A phenylalanine on a loop between helices is the landmark of this site on a DUF1311 domain-containing protein from Pseudomonas. The binder is a nanobody, numbered sequentially along its chain rather than by an antibody scheme.

The target sequence is: MPINESTNPYVANSDAIKHCQALFLEADRLSDQAYSVLDEPFSSQTMLKFSLAKKCADEKYRQAWQAWLLARENAQ

The starting nanobody is: QVQLVESGGGLVQPGGSLRLSCVASGFTLSDPSYIFYGWFRQAPGKEREGLSLITADSSGATSYSDSVKGRFTISRDNAKNTVYLQMNSLKPEDTAVYYCVATRNTLPSTNNYWGQGTQVTVSS

A model of the two together, with the target as the first chain:
Amino acid sequence: MPINESTNPYVANSDAIKHCQALFLEADRLSDQAYSVLDEPFSSQTMLKFSLAKKCADEKYRQAWQAWLLARENAQ
Amino acid sequence: QVQLVESGGGLVQPGGSLRLSCVASGFTLSDPSYIFYGWFRQAPGKEREGLSLITADSSGATSYSDSVKGRFTISRDNAKNTVYLQMNSLKPEDTAVYYCVATRNTLPSTNNYWGQGTQVTVSS
């Protein structure tokens, strides 16, 4: 049975791939918010704000990469 | 083990300049688990004051306190595993012990690693 590239599960926009894309977009948004803290004058308060915001972004990136690796493995 | 060692402090006259170095060991400045590197100072009888940070990622974004903006410049050299603070137009009120800090994201928390400090004295 022939399979063209648009219907191939390794190429198609699967629900798993859409989920990964959403996680990366949210991680990017969180990262932008973290770095916007640096527009404020530096202080112990901005150090704490940036650390917490960056931690949230980093956790979202880890979730996104985990989801991507799983989606890639299942598509092989 | 993570260590930060500051150097380059000393006695300088008002209006003078100094460059502080913070040599890291036990990790590399490019390690992605690190968030930023920064400089703080503490004068006798005062609270520790934040001066500047530089982000650990490739963007190298910087931020400065109002007290040092325009006079101090933070930078780093990943090949030398060193963070710098260039201090210009020094004033007597800049007299303090200067500390380097590295902040690492260690899930579920963050850890701050501090150097031992280097004394800067601005006096005529």

Every structure and outcome here is computed, and none is measured in an experiment.

At the start, that phenylalanine, target F42, lies against binder F40 and L53 and shares a backbone hydrogen bond with binder Y64. CDR1 meets target M47, F50 and K54, CDR2 reaches target Y35 and L38, and CDR3 lies around target K55. Each round makes replacements in the incumbent, the best design so far, and is judged against it.

Binder L53 rests on target L38 and F42, while N105 in CDR3 leans on target K55 and hydrogen-bonds to D58. If L53->Y + N105->D were adopted, would it be worth keeping?

No, predicted binding declines, and the starting design stays. The variant has no reliable pose to inspect. Tyrosine may crowd the leucine's space, or aspartate may repel target D58, but the pair does not separate these possibilities.

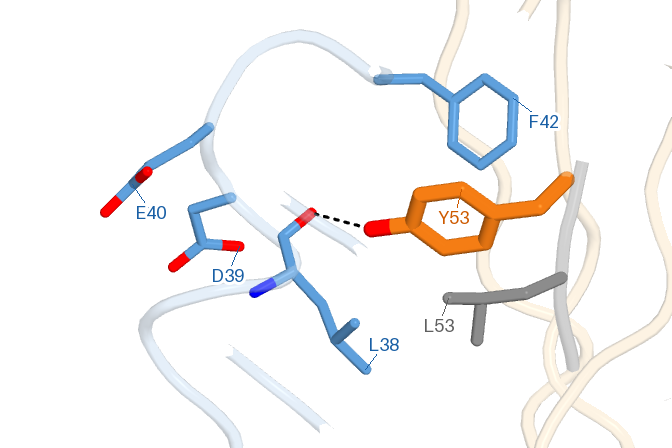
L53->Y is shown with target L38, D39, E40 and F42, with the old side chain gray, the new one orange and target residues blue. The close-ups each come from a single predicted structure, whose polar contacts are dashed; the text goes by what most predictions agree on, which may be fewer bonds.

Binder Y34, in CDR1, has no lasting contact with the target. Can the Y34->I variant out-bind the incumbent?

Yes, it is predicted to, and it becomes the incumbent. Isoleucine makes no lasting contact either, but its neighbour, binder I35, now reaches target S51. The benefit is probably indirect, through a change in how CDR1 sits.

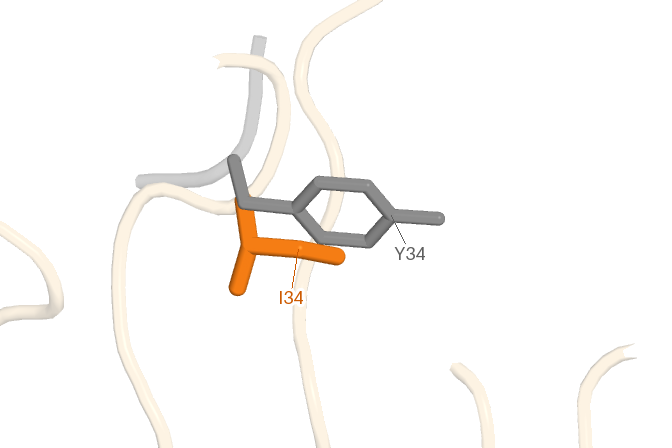
Y34->I is shown, with no target residue near enough to draw.

Binder L53 contacts target L38 and F42, and T110 in CDR3 only grazes target S51 and K55. What is the likely effect of L53->N + T110->E?

Likely a large loss in binding. No dependable complex emerges. A polar asparagine plausibly makes a poor partner for two hydrophobic side chains, although the new glutamate could share the blame.

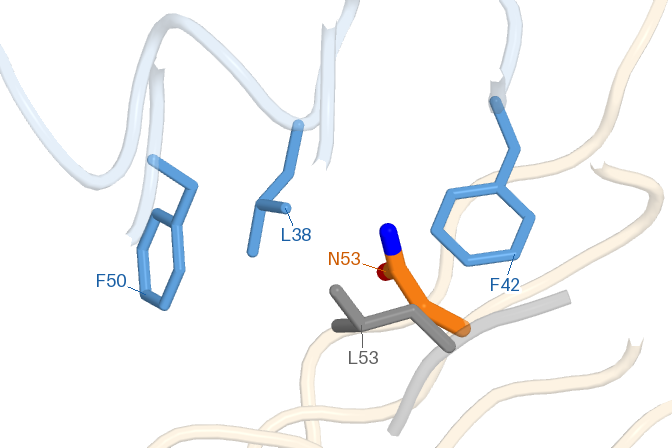
L53->N is shown with target L38, F42 and F50.

Binder D57, in CDR2, hydrogen-bonds to target Y35, and T103 in CDR3 brushes target M47 and S51. Would D57->I + T103->Y be worth keeping?

No, computed binding falls sharply, and the nanobody cannot be placed with confidence. The isoleucine side chain cannot form the aspartate's hydrogen bond, and tyrosine may be too large for the threonine's space. Either or both could matter.

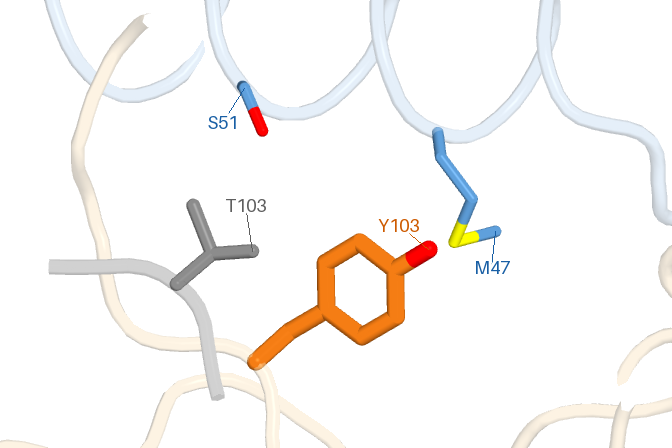
T103->Y is shown with target M47 and S51.

Binder F36, in CDR1, lies against target M47 and F50. Can the F36->I variant out-bind the incumbent?

No, it falls short in the prediction. Isoleucine keeps both partners, binder V101 gains contact with target M47, and the backbone of binder T106 bonds to target K55. However, binder S63 loses its hydrogen bond to the backbone of target L38. A smaller side chain that branches near the backbone may fill this spot less well and shift the surrounding interface.

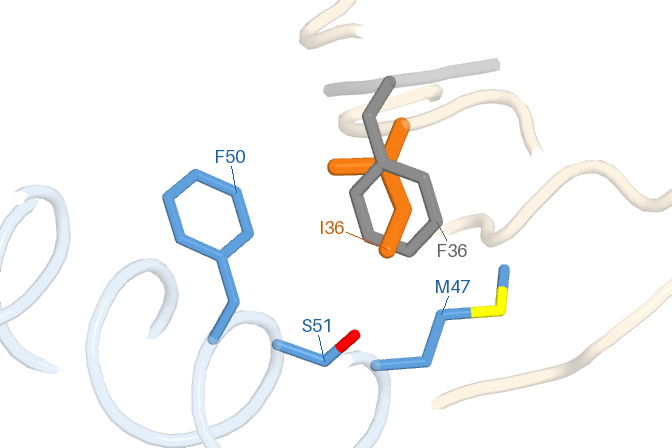
F36->I is shown with target M47, F50 and S51.

Binder S59 in CDR2 skims target Y35, and S109 in CDR3 skims target K55. What is the likely effect of S59->F + S109->Y?

Likely no real change in binding, so the incumbent stays. The phenylalanine finds no steady partner, and the tyrosine remains at the fringe of target K55. Both rings seem to sit too far out to bury useful surface.

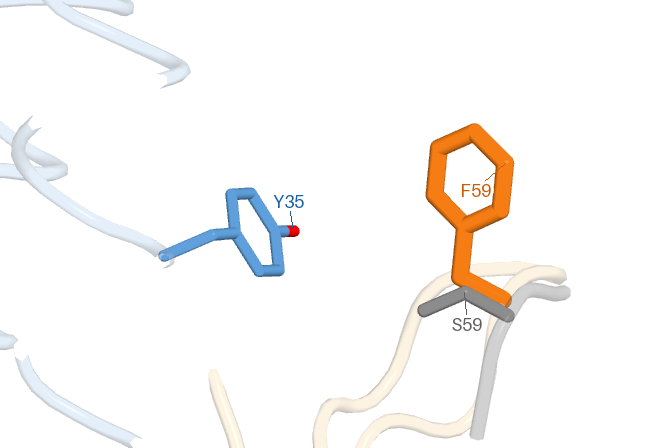
S59->F is shown with target Y35.

In CDR3, the backbone of P108 hydrogen-bonds to target K55, and T110 lightly touches target S51 and K55. If P108->V + T110->Y were adopted, would it be worth keeping?

Not especially; modelled binding barely changes. The tyrosine spreads over target L48, S51 and L52, while the backbone bond to K55 passes from binder position 108 to T106. The contacts do not explain why the added packing brings no net benefit.

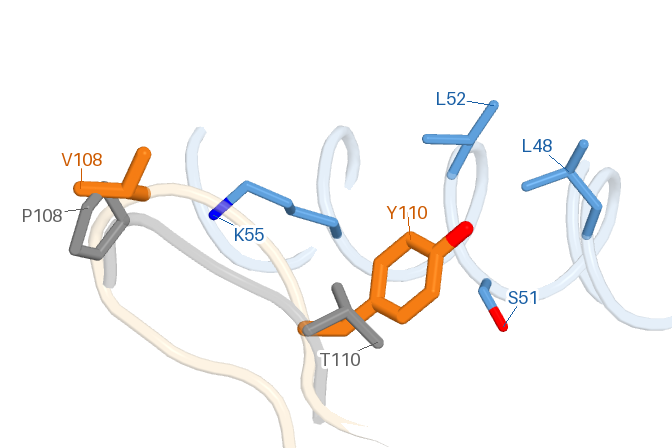
P108->V + T110->Y is shown with target L48, S51, L52 and K55.

Binder S59 has only glancing contact with target Y35, as does N112, in CDR3, with target M47. Can the S59->T + N112->G variant out-bind the incumbent?

No, it is predicted to fall far short, with no trustworthy pose. Such faint contacts cannot account for the loss. Glycine may loosen the base of CDR3, though its effect is not isolated.

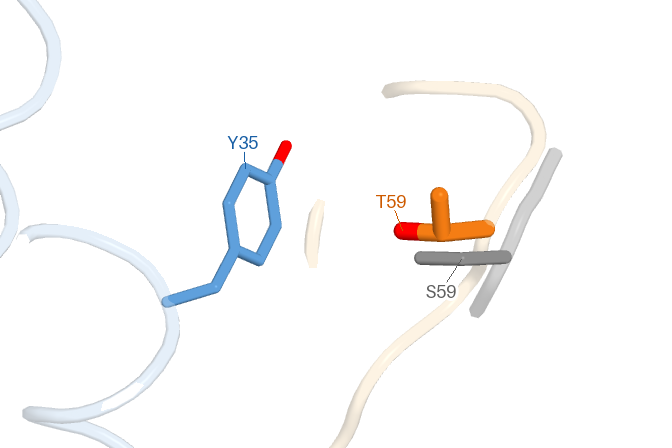
S59->T is shown with target Y35.

Binder L53 sits against the hydrophobic target pair L38 and F42. What is the likely effect of L53->F alone?

Likely a large loss in binding, and no convincing complex forms. Phenylalanine is hydrophobic too, so that property alone appears insufficient. Together with the losing variants that carry tyrosine or asparagine here, this suggests a need for leucine's size and shape as well as its nonpolar surface.

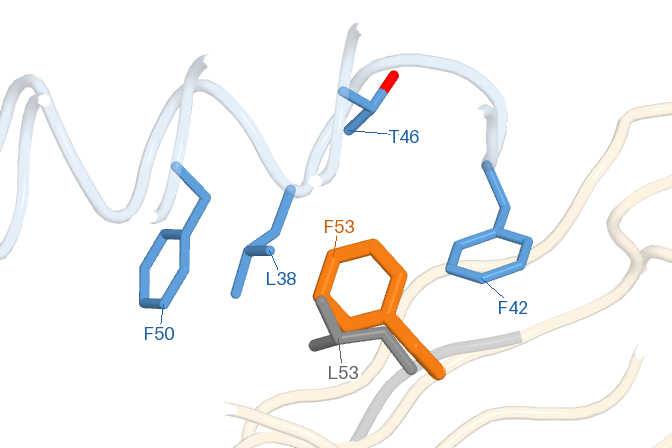
L53->F is shown with target L38, F42, T46 and F50.

Binder D57 holds a hydrogen bond to target Y35. Would D57->I be worth keeping on its own?

No, predicted binding declines. Isoleucine hardly reaches target Y35, and the missing hydrogen bond is the likely cost. The decline is smaller than with D57->I + T103->Y, which implies that the tyrosine adds harm in that pair.

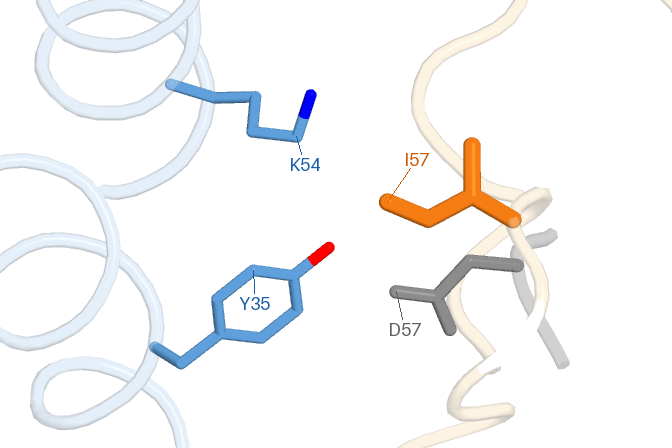
D57->I is shown with target Y35 and K54.

Binder I35, in CDR1, rests on target S51 and K54, and binder D57 bonds to target Y35. Can the I35->H + D57->V variant out-bind the incumbent?

No, its computed binding is far weaker, and its placement is uncertain. Valine, like isoleucine, cannot supply the aspartate's bond. Histidine may also fit poorly against the target helix, but neither replacement is tested alone.

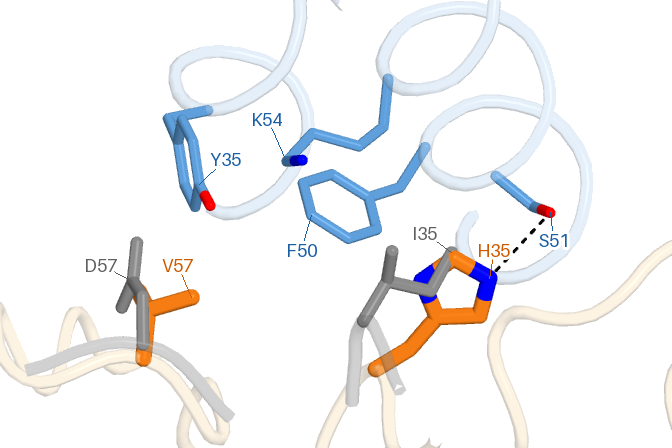
I35->H + D57->V is shown with target Y35, F50, S51 and K54.

Binder I35 contacts target S51 and K54, while binder T103 just reaches target M47 and S51. What is the likely effect of I35->P + T103->N?

Likely a gain in binding, and both replacements pass into the incumbent. Proline keeps the contact with target K54, and asparagine hydrogen-bonds to target S51. That serine also gains a hydrogen bond from binder T110 and packing from binder F36. Better pairing of its hydroxyl may help, as may a stiffer CDR1, so the credit stays with the pair.

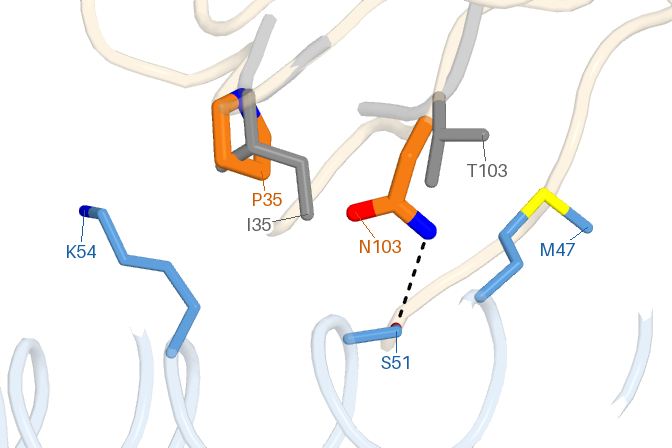
I35->P + T103->N is shown with target M47, S51 and K54.

In CDR2, T55 nestles against target Y35 and F50, and A61 also meets target Y35. If T55->Y + A61->L were adopted, would it be worth keeping?

No, modelled binding drops steeply, leaving no reliable pose. Both replacements enlarge small residues already touching the same target tyrosine, so crowding is a reasonable guess.

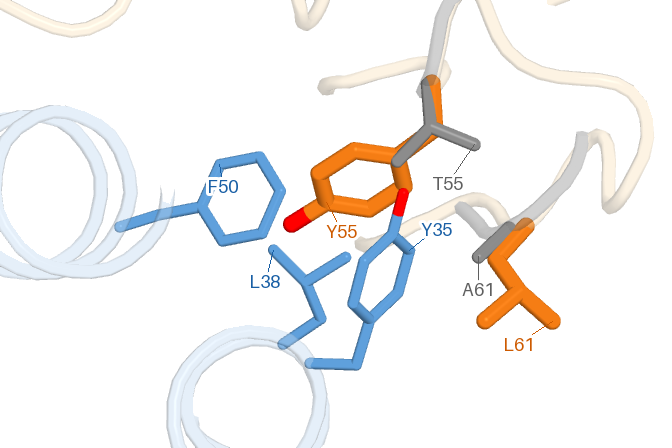
T55->Y + A61->L is laid onto the earlier design's pose, with target Y35, L38 and F50.

In CDR3, L107 lies along target K55, E59 and R62, and the backbone of P108 bonds to target K55. Can the L107->P + P108->G variant out-bind the incumbent?

No, the prediction is a tie, and the incumbent stays. Both new residues merely brush target K55, which now bonds to the backbone of binder T106. That substitute bond may compensate, and the leucine's packing against charged side chains may be worth little.

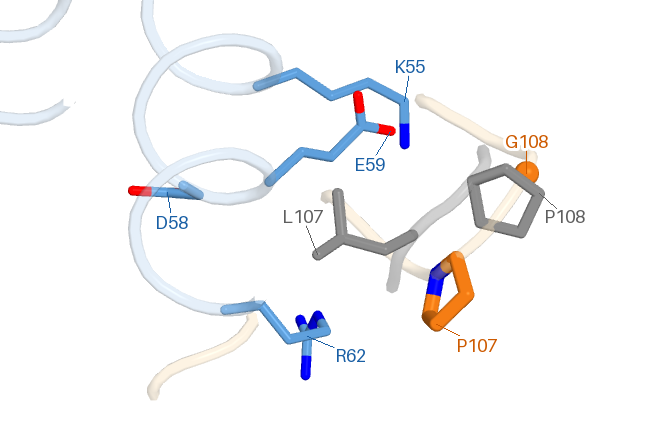
L107->P + P108->G is shown with target K55, D58, E59 and R62.

Binder A61 touches target Y35, and binder P108 offers its backbone to target K55. What is the likely effect of A61->K + P108->T?

Likely a gain in binding, and the pair is carried forward. Lysine forms a salt bridge with target D39, hydrogen-bonds to the backbone of target Y35 and lies against L38. Binder D57 adds packing against target Y35, while the bond to target K55 again moves to binder T106. Lysine's long nonpolar stem and charged tip offer the readiest explanation, since the threonine scarcely touches the target, but no variant isolates it.

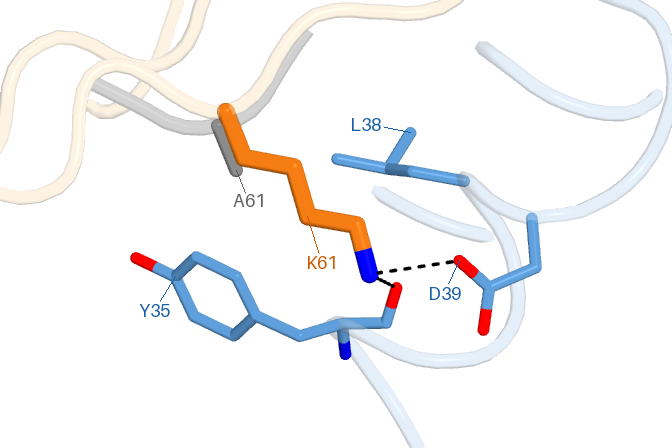
A61->K is shown with target Y35, L38 and D39.

Binder K61 now engages target Y35, L38 and D39, and its neighbour T62 grazes target L38. Would K61->L + T62->V be worth keeping?

No, binding is expected to decline. Leucine contacts only target Y35, and valine has no steady partner. Packing is also lost between binder D57 and target Y35, and between binder S63 and target F42. The result fits a useful role for the lysine's charge, though valine may contribute to the loss.

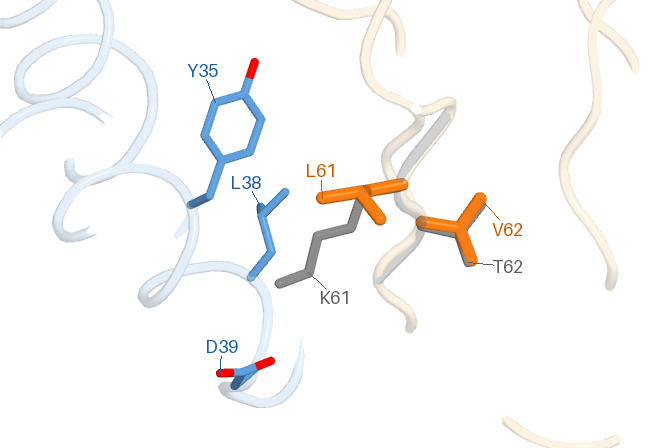
K61->L + T62->V is shown with target Y35, L38 and D39.

Binder D57 both hydrogen-bonds to target Y35 and presses against it. Can the D57->Y variant out-bind the incumbent?

No, it is predicted to fall short. The tyrosine bonds to and rests on target K54 instead. Every variant that replaces this aspartate loses ground, which suggests that its link to target Y35 is worth more than a new bond elsewhere.

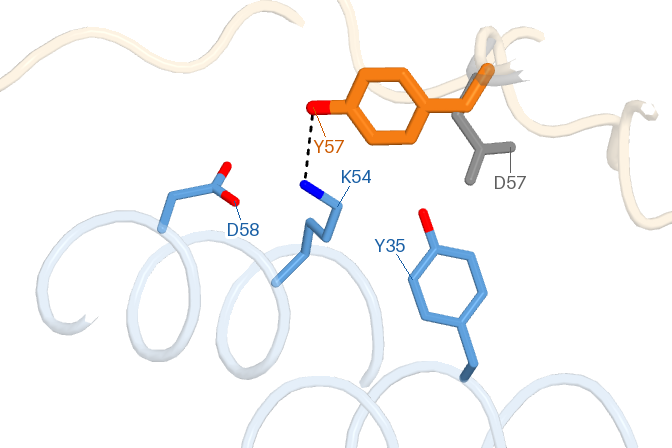
D57->Y is shown with target Y35, K54 and D58.

Binder S59 sits just within reach of target Y35. What is the likely effect of S59->R?

Likely no real change in binding, so serine stays. Arginine does settle against target Y35, but at the rim of the interface the cost of ordering a long, flexible side chain may cancel the benefit.

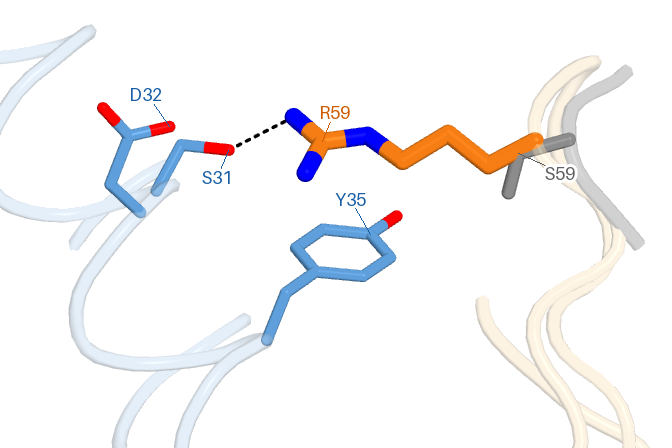
S59->R is shown with target S31, D32 and Y35.

Binder F36 covers target M47, F50 and S51, and binder N112 lightly touches target M47. If F36->L + N112->D were adopted, would it be worth keeping?

Not especially; computed binding barely changes. Leucine retains target M47 and F50 but not S51. Binder P35 gains target F50, binder L53 trades target L38 for T46 and M47, and binder F40 loses target F42 and S44. These shifts may roughly cancel. Leucine branches farther from the backbone than isoleucine and may fit better here, though the two are tried in different backgrounds.

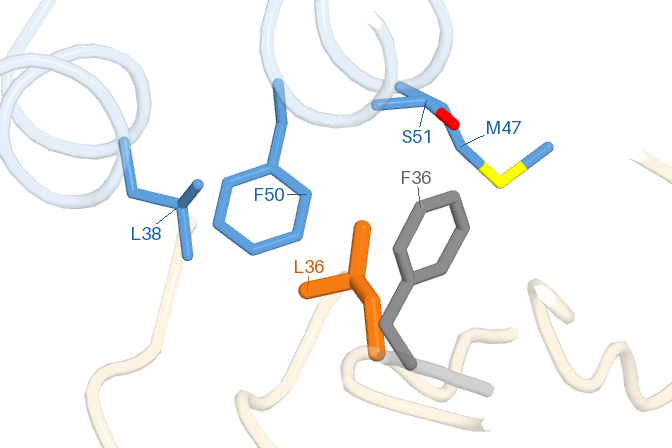
F36->L is shown with target L38, M47, F50 and S51.

The best design overall carries Y34->I + I35->P + A61->K + T103->N + P108->T. It has a confidently modelled interface and is predicted to bind far better than the start.

Its sequence is: QVQLVESGGGLVQPGGSLRLSCVASGFTLSDPSIPFYGWFRQAPGKEREGLSLITADSSGKTSYSDSVKGRFTISRDNAKNTVYLQMNSLKPEDTAVYYCVANRNTLTSTNNYWGQGTQVTVSS

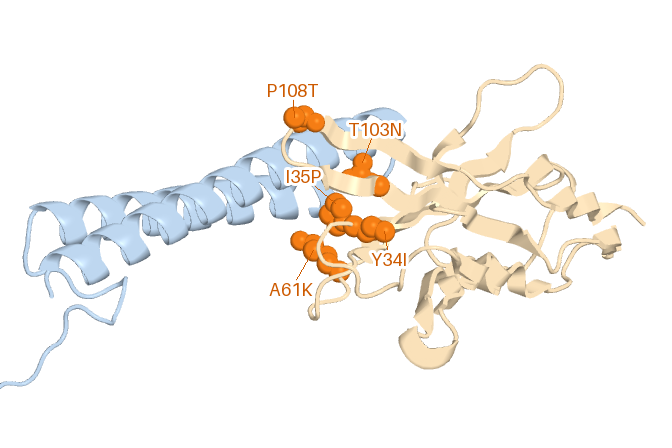
The whole final complex is shown with the target pale blue, the binder pale orange and the side chains that differ from the start as orange spheres.

The predictions favor a binder with a closely fitted hydrophobic centre. Binder L53 meets target L38 and F42, binder F40 meets target F42, S44 and M47, and binder F36 covers target M47, F50 and S51, where leucine may also serve. Framework S63 and Y64 hold the backbone in and beside the target loop, although no round tests them or F40.

Around that centre they favor specific polar partners: aspartate at binder 57 for target Y35 and, on the evidence of paired replacements, lysine at 61 for target D39 and asparagine at 103 for target S51. In CDR1, isoleucine at 34 and proline at 35 belong to the best combination. CDR3 holds target K55 partly through its backbone, and binder positions 107 to 109 tolerate varied side chains.

The replacements to avoid are aromatic or polar residues at binder 53, isoleucine at 36 and any that give up the aspartate at 57. With less certainty, so are bulk at 55 or 103, histidine at 35, leucine at 61 and glycine at 112. Larger side chains at binder 59, 109 and 110 bring no predicted gain, even when they touch more of the target.